# Mutations in a minibinder against a YkgJ family cysteine cluster protein

The binder covers a helical surface and adjoining loops of a YkgJ family cysteine cluster protein from Eubacteriales, where nonpolar side chains lie among acidic and basic ones. All structures are predicted, and all binding effects are inferred from them without measurement.

Target sequence, possibly a single domain: MPISHLTKPDPGRENLETGSPLSPESPLPFRCAGCGSCCRGRRDLLLSGYDLYRLAVRLDLPPEVVAEGFCDRYTGPDTGFPALRLRPRKDTGGCPFLVNGRCAVHDARPLACALYPLGQTIALPEGTVSYFMQAAQCGERVSEQTLARFLTDSGITEREPIDIRWAEVCTEMMGWLASRAPSPLQLKFICRQMEKSLYFAYDRTAPFLPQFEGNVKALRRKLASLQIPRKDEPDENCNP

Starting binder, 74 residues: MDVDEILEELKELRRRNPNGSDARVIRLRFIDNSKSSKKPFPKKIPLPIEDALRLVKVAKKRGYKIEFEIEVEE

A model of the two together, with the target as the first chain:
């Protein structure tokens, strides 16, 4: 079953182009100037576990502390799957890390910010990553830059294997939830276990990916041990 | 420094700078033992006093120990 995991740096803008994916050789005459323009008015900047981990490393804080201090934590209304987004400041409506007109965490910015002005799709199960252009509202012109060079210089190429794994695991966990019939109390417990394993349970002094894979393995065992009924399983009390 | 002492210091700093801060907490490190960390700090990040207060309150709730550093803007 083909599934696309979409990340947009500025969701909801009508000038977003969704045409053909760019090639690595495509011109991309853009460089982020760090001006903070895209930080103002951000309402829905979702974080992956790796995004949170990178912030945790940069701030030298446990991931759950970063989330509690700077993020809104919620669950998907249809899935119960945990999600995390940056919490807009009440006074400005802008990103909590916009300080004195600049991004205070630019070197650890979330994927959605690093992608600007690009959008990203990850097609599953193939793991194919595609990039598409959005209109840039800020930044500096760079006359000889390609997509490939931009992705490398922004650190996106380096993190791509992690982002693919994140998309795969999220799809697996949402699929698991969709196939099961937990009670409301069981669902609350499951959501907390997924949140801890996928977002919070990282030692910020060790590499992310080995810890992520270990956390996922342990999460699968925990979920299996709960013996949550499948939606299509026969009722054991049903007499013919 | 004890989390309660840090909280009082930050509250005093906020009281002394009601319209904005000449001082900022530039980093916090959460430590789960009594020994000071010898690791180099990452790049300094300016934190408004309200953010620092929120984080220290989280540390108190969760029982973390904190190192922090204040830099006063001139």
């Amino acid at each position: 079953m083909p599934i696309s995991h979409l990340t947009k740096p500025d969701p909801g803008r009508e000038n977003l182009e969704t045409g053909s994916p760019l090639s690595p050789e495509s011109p991309l005459p853009f460089r982020c100037a760090g001006c903070g323009s895209c930080c103002r008015g951000r309402r829905d900047l979702l974080l992956s576990g790796y995004d949170l981990y990178r912030l945790a490393v940069r701030l030298d804080l446990p991931p759950e502390v970063v989330a509690e201090g700077f993020c809104d934590r919620y669950t998907g209304p249809d899935t119960g799957f945990p999600a995390l987004r940056l919490r807009p400041r009440k006074d400005t409506g802008g990103c909590p890390f916009l300080v004195n007109g600049r991004c205070a965490v630019h070197d650890a910015r979330p994927l959605a910010c690093a992608l600007y002005p690009l959008g990203q799709t990850i097609a599953l199960p193939e793991g194919t990553v595609s990039y598409f252009m959005q209109a840039a509202q800020c930044g500096e012109r760079v006359s000889e830059q390609t997509l490939a060079r931009f992705l490398t210089d922004s650190g996106i190429t380096e993190r791509e294997p992690i982002d693919i794994r994140w998309a795969e695991v999220c799809t697996e966990m949402m699929g698991w939830l969709a196939s099961r019939a937990p009670s409301p109390l069981q669902l609350k417990f499951i959501c907390r276990q997924m949140e801890k394993s996928l977002y919070f349970a990282y030692d910020r002094t060790a590499p992310f990916l080995p810890q992520f894979e270990g956390n996922v393995k342990a999460l699968r065992r925990k979920l299996a041990s709960l013996q949550i009924p499948r939606k299509d399983e026969p009722d054991e009390n049903c007499n013919p | 420094m004890d989390v309660d002492e840090i909280l009082e210091e930050l509250k005093e700093l906020r009281r002394r700078n009601p319209n904005g801060s000449d001082a900022r907490v530039i980093r916090l490190r959460f430590i789960d033992n009594s020994k000071s960390s010898k690791k180099p700090f990452p790049k300094k990040i300016p934190l408004p006093i309200e953010d620092a207060l929120r984080l220290v309150k989280v540390a108190k709730k969760r029982g973390y120990k904190i190192e922090f550093e204040i830099e006063v803007e001139e």

Mutations are always in the binder, and target residues are labeled as such. Each variant is made from, and compared with, the incumbent, the best design so far.

## Strand 1 and helix 2

The first variant combines R29Y in strand 1 with K61Y in helix 2. R29 only grazes target D60, and K61 grazes target E68. Predicted binding goes down, and the starting design stays. No reliable pose emerges, so new contacts are unknown, though removing positive charge near acidic residues may contribute.

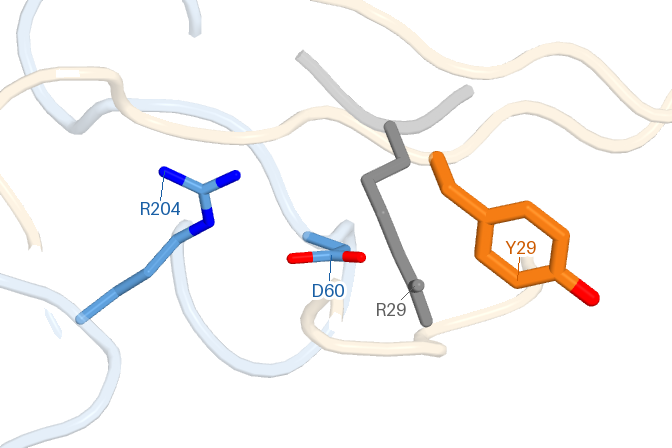
R29Y, laid onto the earlier design's pose near target D60 and R204, with the old side chain gray, the new one orange and target residues blue. The close-ups each come from a single predicted structure, whose polar contacts are dashed; the text goes by what most predictions agree on, which may be fewer bonds.

V58R and R62Y both alter helix 2. V58 rests against target V65 and E68, while R62 forms salt bridges with target E64 and E68. If these mutations are made, the binder is predicted to bind worse. It cannot be placed with confidence, plausibly because a charge replaces a nonpolar contact while the salt bridges are removed.

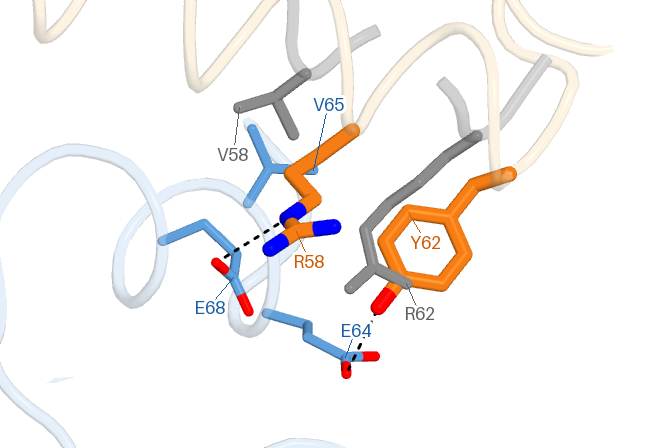
R62Y and V58R near target E64, V65 and E68.

L28K replaces a strand 1 leucine that brushes target L61, and K39Y a loop lysine with no steady partner. So edited, the binder is expected to bind less strongly. Its pose is again uncertain, although lysine would be a poor chemical match for the target leucine.

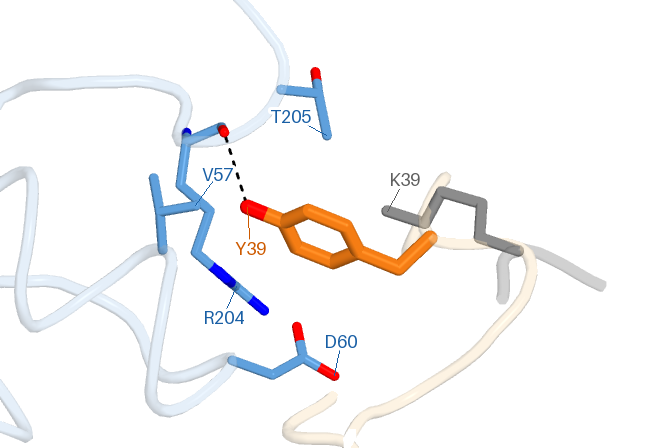
K39Y near target V57, D60, R204 and T205.

L28Y revisits that marginal contact, together with A59L in helix 2, where alanine has no consistent partner. With this pair, the modeled binder appears to bind more tightly, and it becomes the incumbent. Y28 lies against target L59 and L61 and hydrogen bonds to the backbone of target L59. Binder L59 reaches target V65, which binder F30 no longer touches. Both larger side chains probably help cover the nonpolar surface, but their shares cannot be separated.

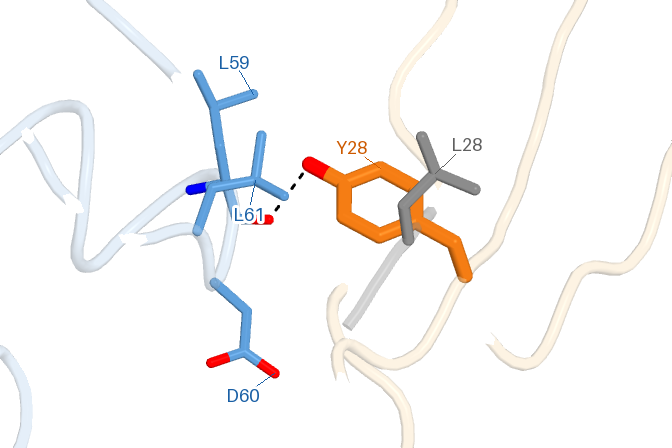
L28Y near target L59, D60 and L61.

## The nonpolar patch and its charged rim

I45G in strand 2 is paired with L55H in helix 2. I45 contacts target L59, and L55 contacts target L61. The predicted outcome against the incumbent is a large loss, with no dependable pose. Deleting one hydrophobic side chain and making another polar probably undermines the center of the interface.

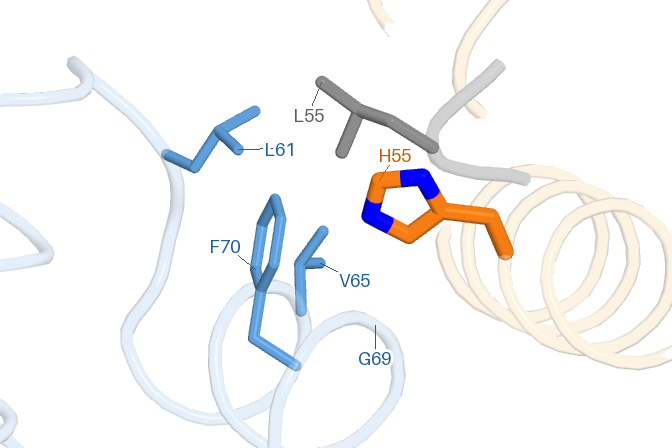
L55H near target L61, V65, G69 and F70.

K61R and R62K exchange basic residues. In the incumbent, K61 forms a salt bridge with target E68, and R62 with target E64 and E68. The exchange has an essentially neutral influence on predicted binding and is not adopted. These bridges persist, suggesting that either basic side chain can serve here.

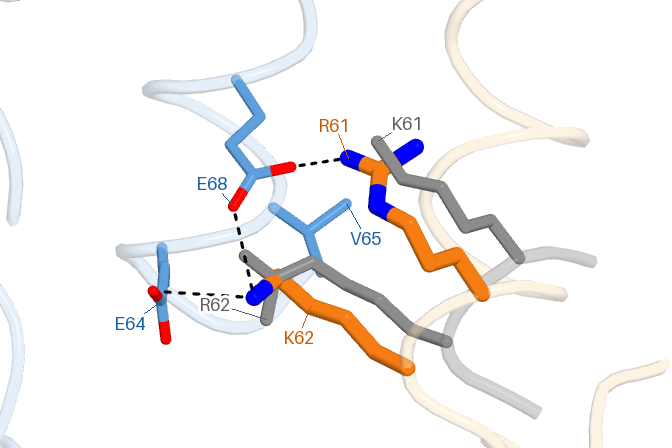
R62K and K61R near target E64, V65 and E68.

F30R replaces a strand 1 ring that sits against target L61 and P62. Computed binding falls. R30 loses those contacts and lies near the like charge of target R204, while binder K39 loses a salt bridge to target D60. Lost nonpolar contact and charge repulsion are both likely costs.

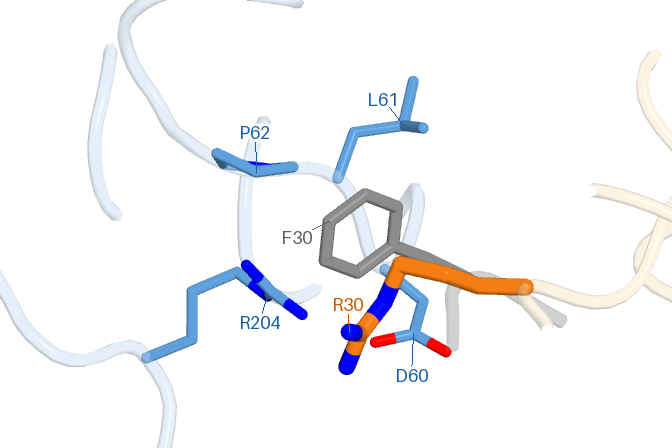
F30R near target D60, L61, P62 and R204.

L59Y and K61Y replace the leucine touching target V65 and the lysine paired with target E68. If both are made, the binder is expected to bind worse. Neither tyrosine finds a steady partner, so the added bulk apparently gives up useful contacts for nothing.

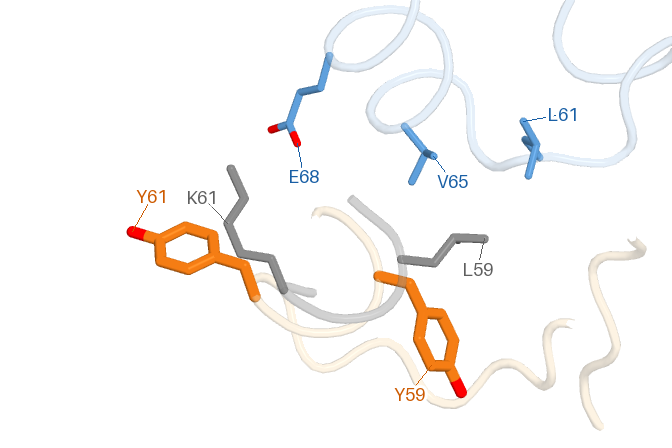
L59Y and K61Y near target L61, V65 and E68.

S21V changes a loop serine with no regular contact. It accompanies R54E in helix 2, where arginine hydrogen bonds to the backbone of target G69 despite lying near target R87. This variant is predicted to bind less strongly. V21 stays unengaged, and E54 touches target G69 without the hydrogen bond or a salt bridge to target R87. Reversing the charge thus appears to give up a bond without gaining an ion pair, though S21V may also contribute.

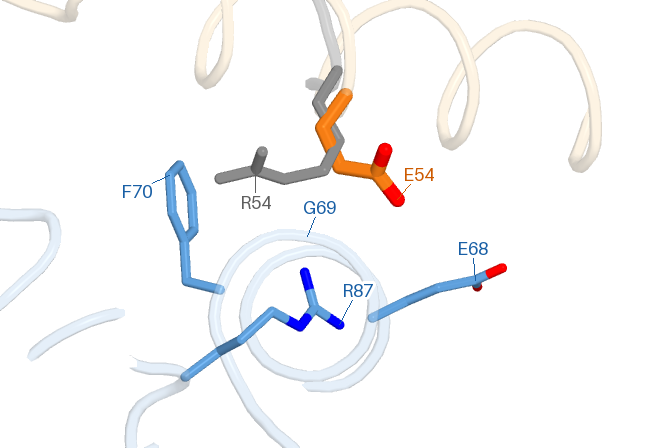
R54E near target E68, G69, F70 and R87.

## Strand 2, helix 2 and the target loops

P46T alters a strand 2 proline that contacts target V99 and A104. With this mutation, the binder appears in the prediction to bind more tightly, and it is carried forward. T46 retains only target V99, but binder K43 now meets target D60 and binder I45 meets target F97. Removing proline may let the strand settle more favorably, even though binder K39 loses its bridge to target D60.

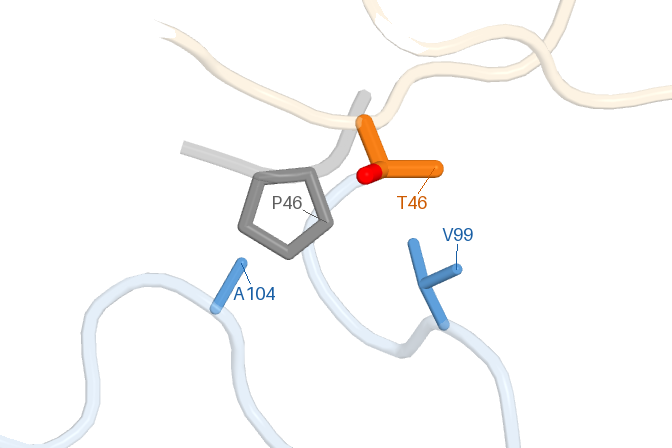
P46T near target V99 and A104.

S21N and P48N change a serine that now skims target R89 and a strand 2 proline that rests against it. The computed outcome is a gain, making this variant the incumbent. N21 has no stable contact, N48 only brushes target R89 and V99, and binder I45 gains target A104. These contacts do not clearly explain the improvement.

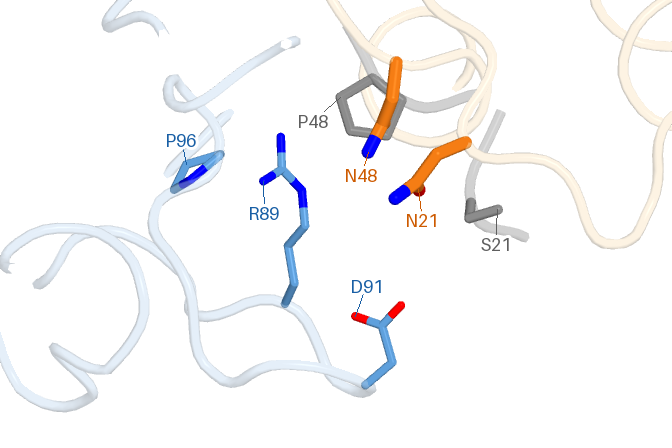
P48N and S21N near target R89, D91 and P96.

R54Q and L59M return to helix 2, where R54 now lies against target G69 and R87, and binder L59 against target V65. The pair strongly disfavors predicted binding. Q54 keeps target G69 and hydrogen bonds to the backbone of target E68, but leaves target R87. M59 shifts from target V65 to target L61. The new bond evidently fails to compensate, and either mutation could be responsible.

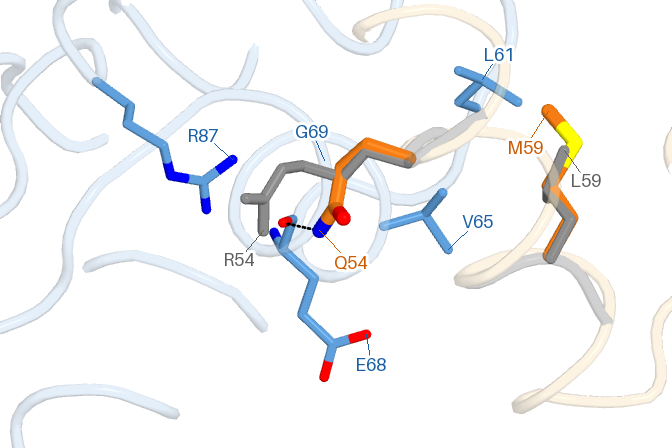
R54Q and L59M near target L61, V65, E68, G69 and R87.

K43N and K61H replace lysines that respectively touch target D60 and form a salt bridge with target E68. Modeled binding stays about level, and the incumbent remains. N43 adds a hydrogen bond to target D60, binder N48 settles against target R89, and H61 has no steady partner. The changes may offset each other, or the lost bridge may matter little.

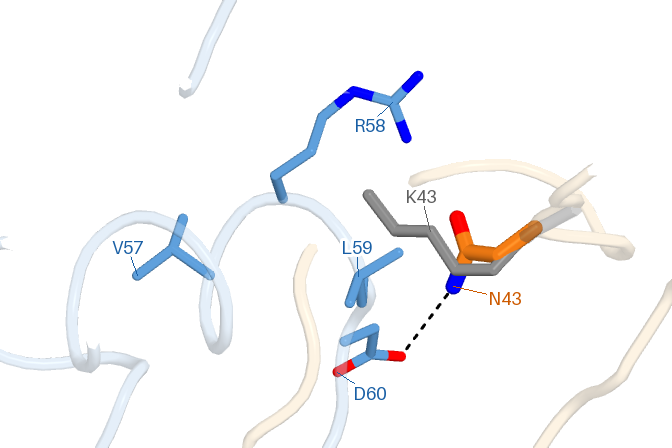
K43N near target V57, R58, L59 and D60.

## Side chains along the strands and helix

I45T replaces the isoleucine against target L59 and A104, while E73D shortens a loop glutamate paired with target R102. With both made, the binder is predicted to bind far worse. T45 keeps target L59 and hydrogen bonds to target R58, but loses target A104. D73 gives up the salt bridge and only grazes target N100. As in the I45G variant, reduced hydrophobic bulk is a plausible cause, but neither variant isolates it.

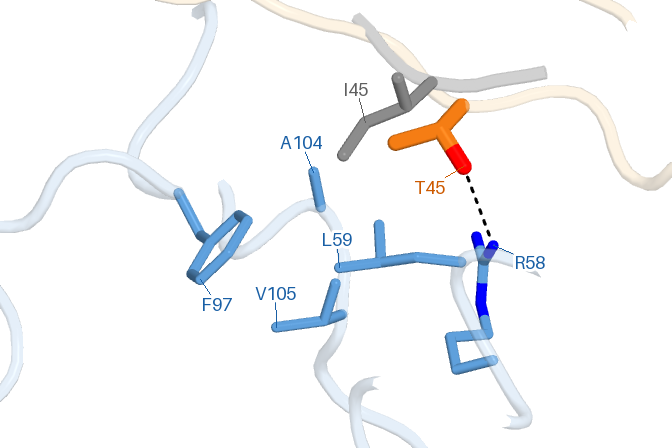
I45T near target R58, L59, F97, A104 and V105.

F30L shrinks the side chain against target L61, and V58L enlarges the one against target V65 and E68. This binder is expected to bind much less strongly. L30 makes only glancing contact with target D60 and R204. L58 keeps its partners, but binder R54 loses target G69 and R87, and binder L55 loses target L61. The larger residue may displace helix 2, although the missing ring could also matter.

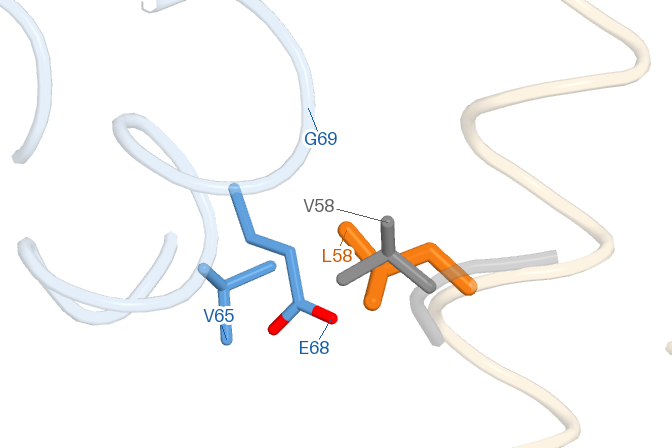
V58L near target V65, E68 and G69.

E50D shortens a helix 2 residue with no steady target contact. With it, the modeled binder appears to bind about as tightly, and the incumbent is retained. D50 is equally unengaged, as fits a conservative change outside the contact surface.

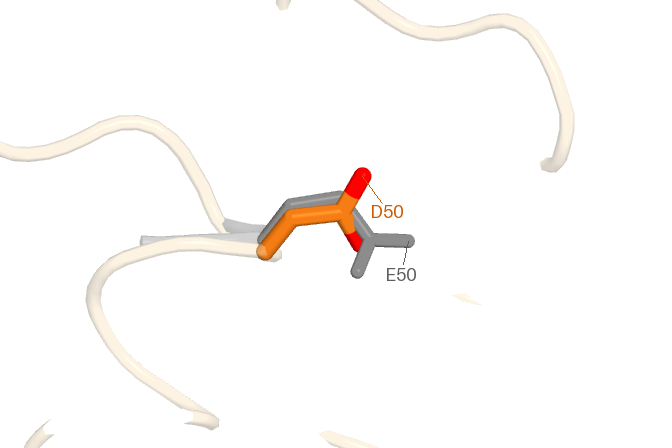
E50D, with no target residue close enough to draw.

K43G and N48Y both alter strand 2, where K43 contacts target D60 and N48 lightly touches target R89 and V99. The predicted outcome is a gain, and both mutations are kept. Y48 lies against target R89 and V99 and hydrogen bonds to the backbone of target N100. G43 only skims target L59 and D60, and binder I45 loses target A104. The tyrosine is the likelier source of improvement, though it is not tested alone.

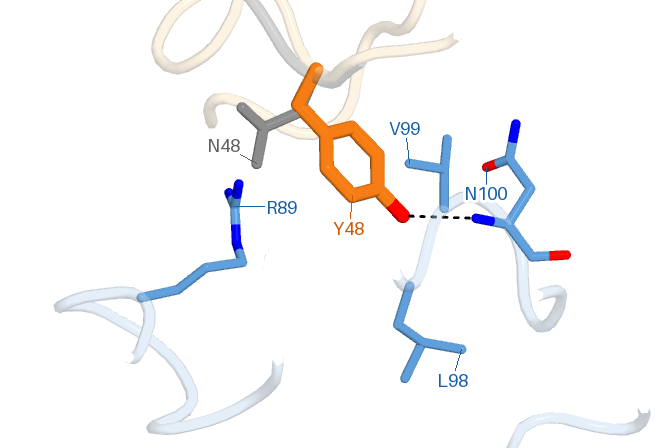
N48Y near target R89, L98, V99 and N100.

## What the target favors

This last variant is the best overall, carrying S21N, L28Y, K43G, P46T, P48Y and A59L. Its interface is modeled with confidence, and its predicted binding is far better than that of the starting design.

Final sequence: MDVDEILEELKELRRRNPNGNDARVIRYRFIDNSKSSKKPFPGKITLYIEDALRLVKVLKKRGYKIEFEIEVEE

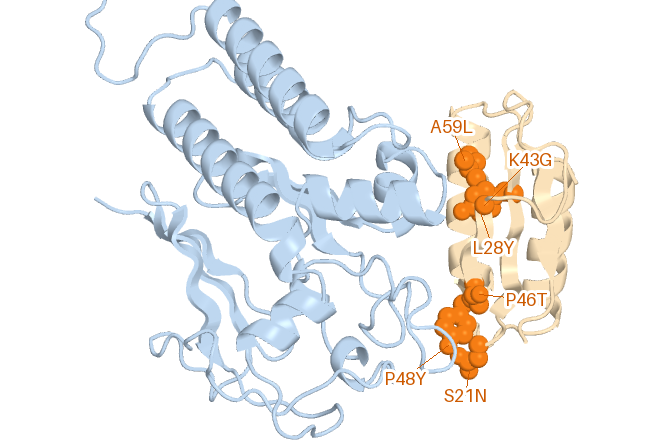
The final complex, with the target pale blue, the binder pale orange and side chains that differ from the start as orange spheres.

The predictions favor close-fitting aliphatic side chains over the target's nonpolar patch. Binder I45 covers target L59 and F97, binder L47 and L55 meet target F70, and binder V58 and L59 cover target V65, alongside binder Y64. Tyrosines at binder positions 28 and 48 suit the edges, combining ring contact with hydrogen bonds to the target backbone. Threonine is preferred to proline at binder position 46.

Around the rim, the models support basic residues at binder positions 61 and 62 facing target E64 and E68, although 61 appears more dispensable. Binder D51 pairs with target R89, and binder R54 is best retained despite its proximity to target R87.

The predictions caution against smaller or polar residues at binder positions 45 and 55, extra bulk at 58, tyrosine or methionine at 59, and replacing F30, even though that ring has no steady contact in the final model. Most of these cautions rest on paired mutations, so they apply less certainly to each position alone.